# Side-chain choices in a minibinder for an archaeal peroxiredoxin

The target, a thioredoxin-dependent peroxiredoxin from Euryarchaeota: MSSMTEKEMNTGDPAPDFSLPDHTGTMHTAASYRGSWYILYFYPKDNTTACTAEALAFSAVYEELAELEIPVIGVSPDTMESHRKFIEKHDLMITLLADVNHEVIGAYGAWKRKKMYGKEYMGVERSTFLIDPNGIIREIWRNVKVKGHVEAVTSRLRELKAVIP

The starting design, an 82-residue minibinder: SLEDLIGKIKRFLEEKRKKRARHKRKKAELKRLDKEGAPKEEIEEVQEEVDEIGNDLIDLETERLMEELLRRLERRYRARLQ

Predicted starting complex, target first:
């Protein structure tokens, strides 16, 4: 049987590894988040209206829900310098990781063929993963629309923490 | 800081409200130019501006939800000052 390159991920699967720099050059790895729940989300591009609204909303709920103390990590193909400017412009309270060659984006199945004005191009599918302290994926959102999303993620995380020790 | 984040969310929402109002005015201008039979170049320029502004709007439900988040964040900030 020929290899299907489709990456199908389900709840209960181990989260793919990553090793990516934040805006300061500090490397973040999947291993460095072991022992914590975390939110890992993929977005197309810094400074677009939708991506800004999403990042501001995640920053706001992180501050609102201080008892969660759960890292929120955004990943995009933008450079570290772009992320630094984006964080400073909006006082974002979340970590942004640079995946310039889309390797991690691809490993999470978020590097997708898209269509705009009848033309196809590769881009990032807005997606969010809840990952538990053992590195196991517990919830997945794909093709995310920003409205109501951050509330849905936060609500689901509280449900999962209550039943998964 | 919470105060800085609050200010940034307020500014973001205000900027998007202004763009929505401008978008509405530009759509009305496009309608008028079309009705008057304006030159094709002029209609195309205004159409491009309408499209550019439209791509930079947030929908009203997203705006409403962000306003709710902002109010909750403001309450949290005030509670810290006690």

The site centres on a helical stretch of the target that runs from T49, through the largely nonpolar A53, L56, A57 and A60, to the acidic E63 and E64. Target residues K89, H90, D91 and M93 form one flank, facing the binder's first helix, and V146 to E151 form the other, facing its third. All structures and binding effects here come from computed models, with nothing measured.

Each trial mutates the working design, the best variant so far.

## The central helix and the D91 flank

Trial 1 combines I58A, L69K, R72K and R76I, and predicted binding is greatly reduced. In the starting binder, I58 rests on target T49, L69 covers target A57, and the two arginines engage the target's acidic pair. The variant cannot be placed reliably, so its contacts are unknown. Putting a charge against a nonpolar surface while removing another near acids may be costly, but no mutation is isolated. The starting design stays.

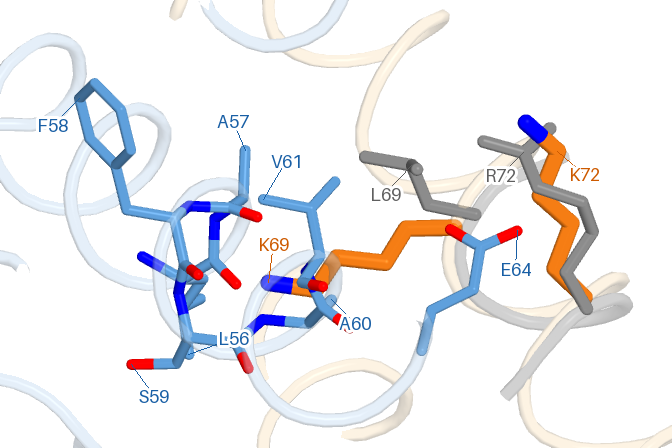
L69K and R72K, overlaid on the earlier pose near target A57, A60 and E64, with old side chains gray, new ones orange and target residues blue. Here and below, any dashes link polar atoms that lie close in one sampled model; only those that persist from model to model count as bonds in the text.

Trial 2 makes K8A in the first helix and improves predicted binding. The lysine formed a salt bridge with target D91 and a hydrogen bond to the backbone of target K89. Alanine retains only the packing against target H90, but binder R11 now pairs with D91, and binder L73 reaches target E63. A long, flexible side chain may be dispensable when a neighbour can supply its charge. K8A is carried forward.

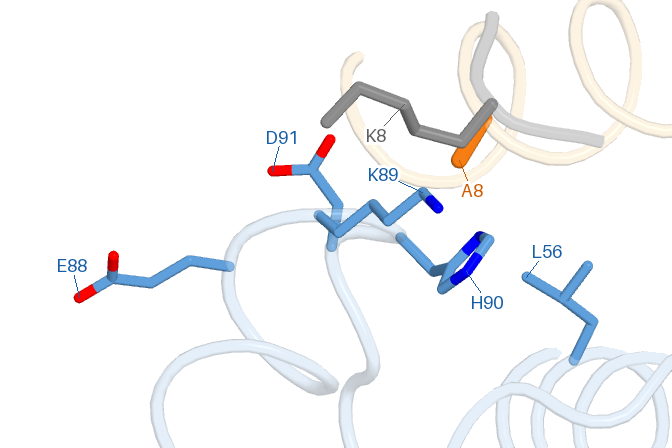
K8A beside target K89, H90 and D91.

With A8G, K16D, D56E and R72K, trial 3 gives weaker predicted binding. Glycine only grazes target H90, D16 loses the lysine's hold on target T49, and E56 bonds to that threonine through its backbone. K72 preserves the salt bridge to target E64. Lost packing and glycine's tendency to loosen helices are plausible causes, though the four effects cannot be separated. None is kept.

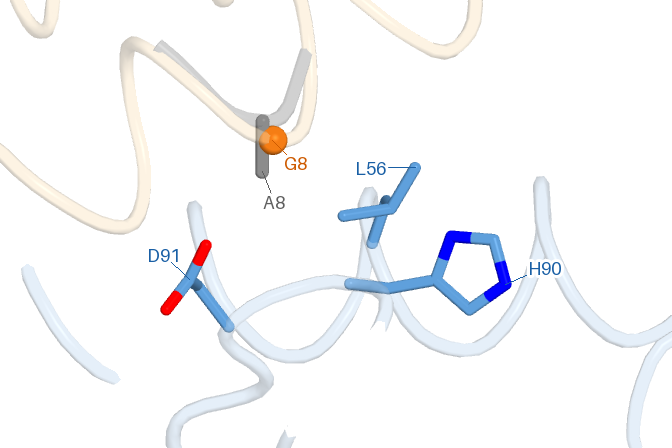
A8G near target L56, H90 and D91.

## The flank around G148

Trial 4 introduces L65Y in the third helix, and predicted binding is stronger. Leucine hardly reached this flank, whereas tyrosine lies against target V146, K147, G148 and E151 and hydrogen-bonds to E151. Binder R72 also switches its salt bridge from target E64 to E151. A longer side chain with a polar tip seems to suit this polar edge. Y65 joins the working design.

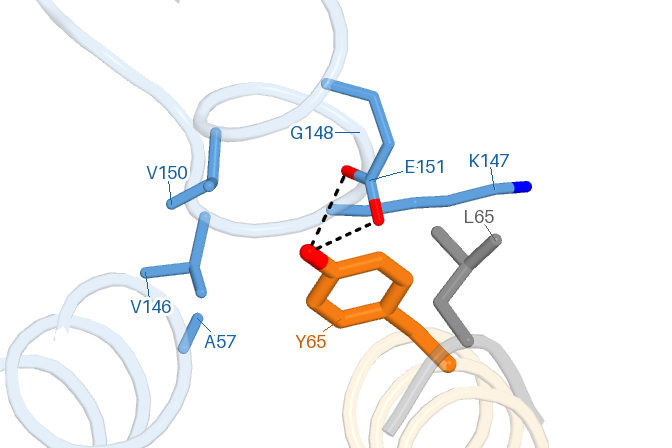
L65Y beside target V146, K147, G148 and E151.

In trial 5, Y65E leaves predicted binding essentially unchanged. The ring's packing disappears, but glutamate accepts a hydrogen bond from the backbone of target G148, and binder R72 returns to target E64. Tyrosine and glutamate both offer a hydrogen bond that leucine cannot, which may matter more than surface covered. The working design retains tyrosine.

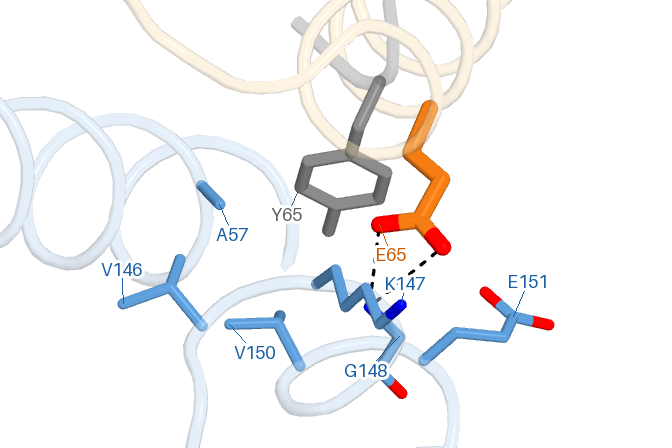
Y65E near target K147, G148 and E151.

## The first helix and the patch by S59

Trial 6 brings together L5V, D56I, R72G and R80L, with little change in predicted binding. Valine still touches target S59 and A60 but falls short of M93. I56 keeps a backbone hydrogen bond to target T49, while the arginines' salt bridges to target E151 and E63 vanish. Those bridges appear dispensable in this combination, although a new backbone hydrogen bond from binder L2 to target E63 may compensate. The set is not adopted.

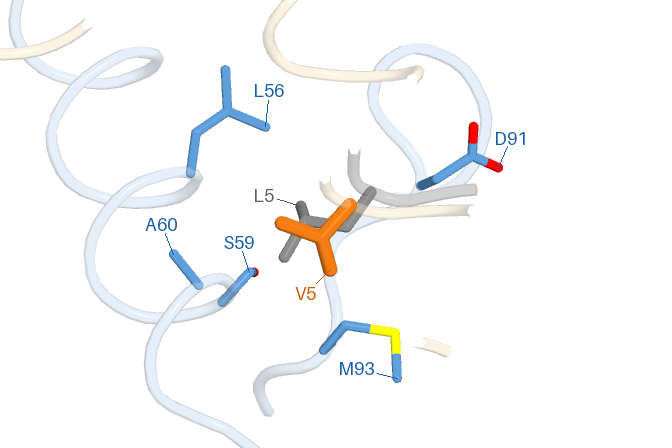
L5V near target S59, A60 and M93.

Trial 7, L5F, reduces predicted binding. Phenylalanine keeps leucine's contacts with target S59, A60 and M93 and adds L56. However, binder I9 loses its own packing on that leucine, and binder D4 no longer rests on target D91. The ring may be fitting in at its neighbours' expense, and L5 stays.

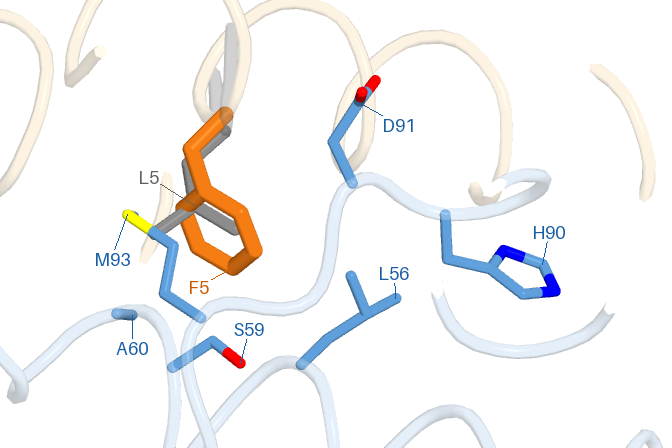
L5F among target L56, S59, A60 and M93.

Predicted binding holds level with D4R in trial 8. Aspartate placed a negative charge beside target D91; arginine removes that repulsion and lies against the same residue without forming a salt bridge. The like-charge pairing apparently costs little, and the mutation is set aside.

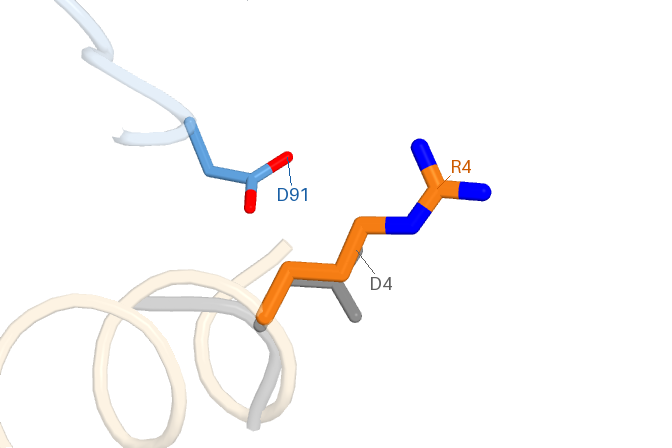
D4R beside target D91.

Trial 9 reverses another charge with D34K, and predicted binding is again about the same. Neither side chain makes a lasting contact with the target from this position far along the first helix. D34 remains.

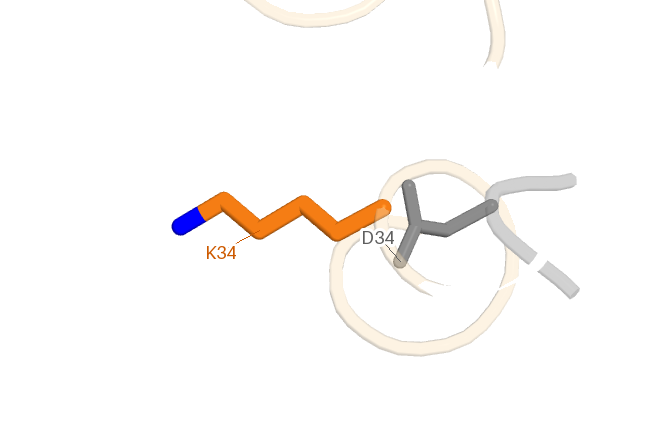
D34K, with no target residue close enough to draw.

## The third helix and the acidic pair

R76M, in trial 10, makes no appreciable difference to predicted binding. Arginine's hydrogen bond to the backbone of target A60 gives way to methionine packing along target E63 and E64, and binder R72 regains its bridge to E64. These exchanges may balance out. The working design keeps R76.

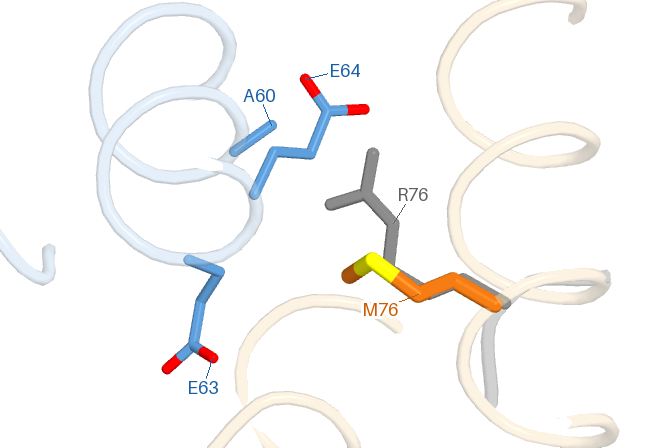
R76M near target A60, E63 and E64.

Trial 11 makes R80K, and predicted binding is unchanged. Lysine reproduces arginine's salt bridge with target E63, suggesting that either positive group serves here. Arginine is retained.

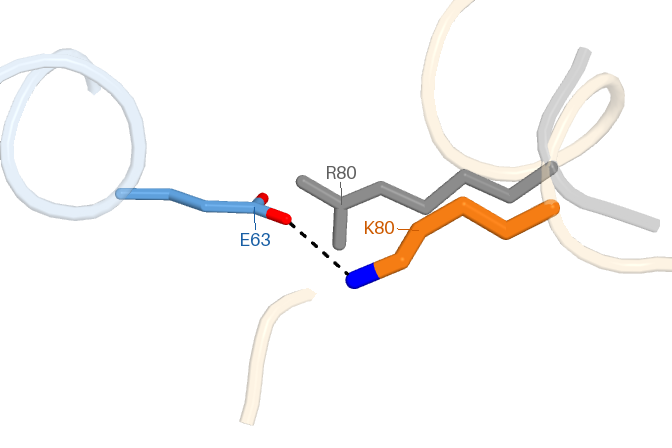
R80K beside target E63.

## The central surface and its borders

In trial 12, T62I in the third helix weakens predicted binding. Threonine and isoleucine both merely brush target A53, so the contacts do not explain the loss. T62 stays.

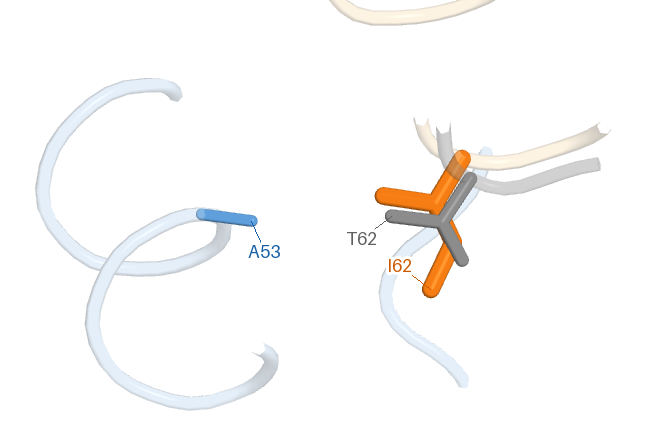
T62I near target A53.

Trial 13 makes L5W, and predicted binding is far weaker. Tryptophan touches target S59, A60 and M93, just as leucine does, but binder D4 and A8 lose their packing on target D91 and H90, respectively. With valine tolerated in combination and phenylalanine unfavourable, this suggests a size limit, beyond which the side chain disturbs the seating of the first helix. Leucine is kept.

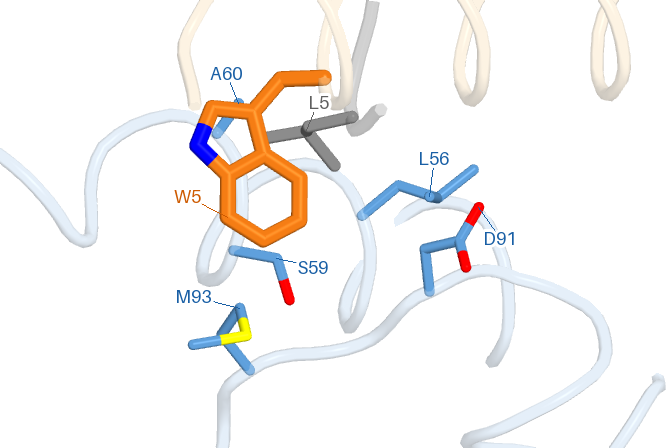
L5W among target S59, A60, D91 and M93.

Trial 14 combines D4R, K16F, N55F and Y65L, sharply reducing predicted binding. R4 forms a salt bridge with target D91, and F55 reaches target M116 and Y117, where asparagine had no stable contact. Against these gains, F16 touches target T49 without lysine's hydrogen bond, binder I58 loses its packing there, and L65 only skims target V146. Undoing the favourable L65Y probably contributes, although its share is not isolated. All four are discarded.

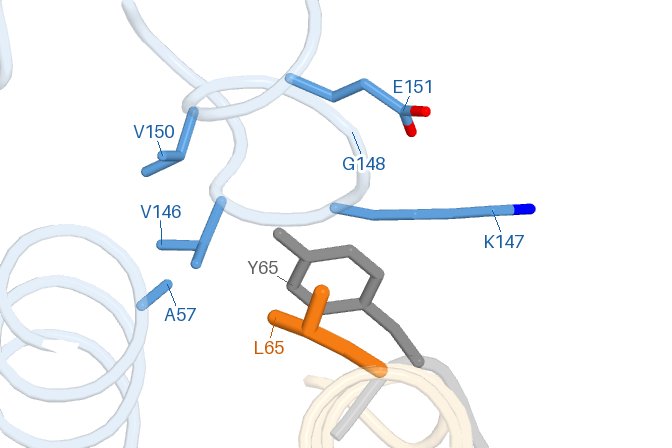
Y65L near target V146, G148 and E151.

Trial 15 combines D4R, K16V, Y65E and L69I, and predicted binding is improved. R4 replaces a like-charge pairing with a salt bridge to target D91. V16 scarcely reaches target T49, but binder K19 takes over the hydrogen bond, and binder I58 adds packing on target A50. E65 trades tyrosine's contacts for a bond to the backbone of target G148, while I69 keeps target A57 and releases A60. D4R and Y65E were each neutral alone, so the gain may come from the other two mutations or from the combination. All four are carried forward.

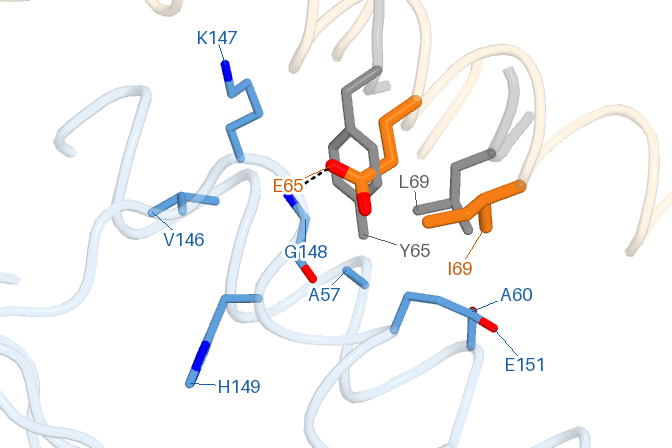
Y65E and L69I near target A57, A60, G148 and E151.

## The interface as a whole

The best design carries D4R, K8A, K16V, L65E and L69I, and its predicted binding is far stronger than that of the start.

Its sequence: SLERLIGAIKRFLEEVRKKRARHKRKKAELKRLDKEGAPKEEIEEVQEEVDEIGNDLIDLETEREMEEILRRLERRYRARLQ

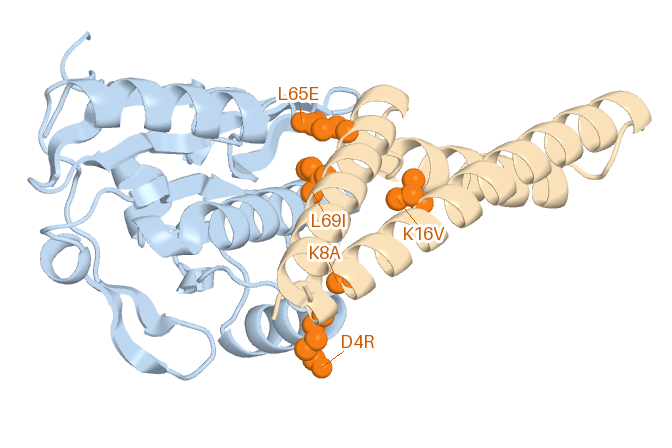
The whole complex, with the target pale blue, the binder pale orange and side chains that differ from the start as orange spheres.

The predictions favor a nonpolar centre, with binder L5, I9, F12, M66, I69 and L73 covering the target helix around A53, L56, A57 and A60. Several of these were never varied, so their role rests on modelled contacts. Binder position 5 suits a modest aliphatic side chain, position 8 an alanine, and position 65 a hydrogen-bonding residue such as tyrosine or glutamate.

Around that centre, the favored design holds target T49 with K19, D56 and I58, meets target D91 with R4 and R11, and faces target E63 and E64 with arginines, which tolerate some substitution. The predictions argue against aromatic bulk at binder position 5, isoleucine at 62 and leucine at 65. Less certainly, because they appear only in combinations, they also discourage glycine at 8, aspartate or phenylalanine at 16, and lysine at 69.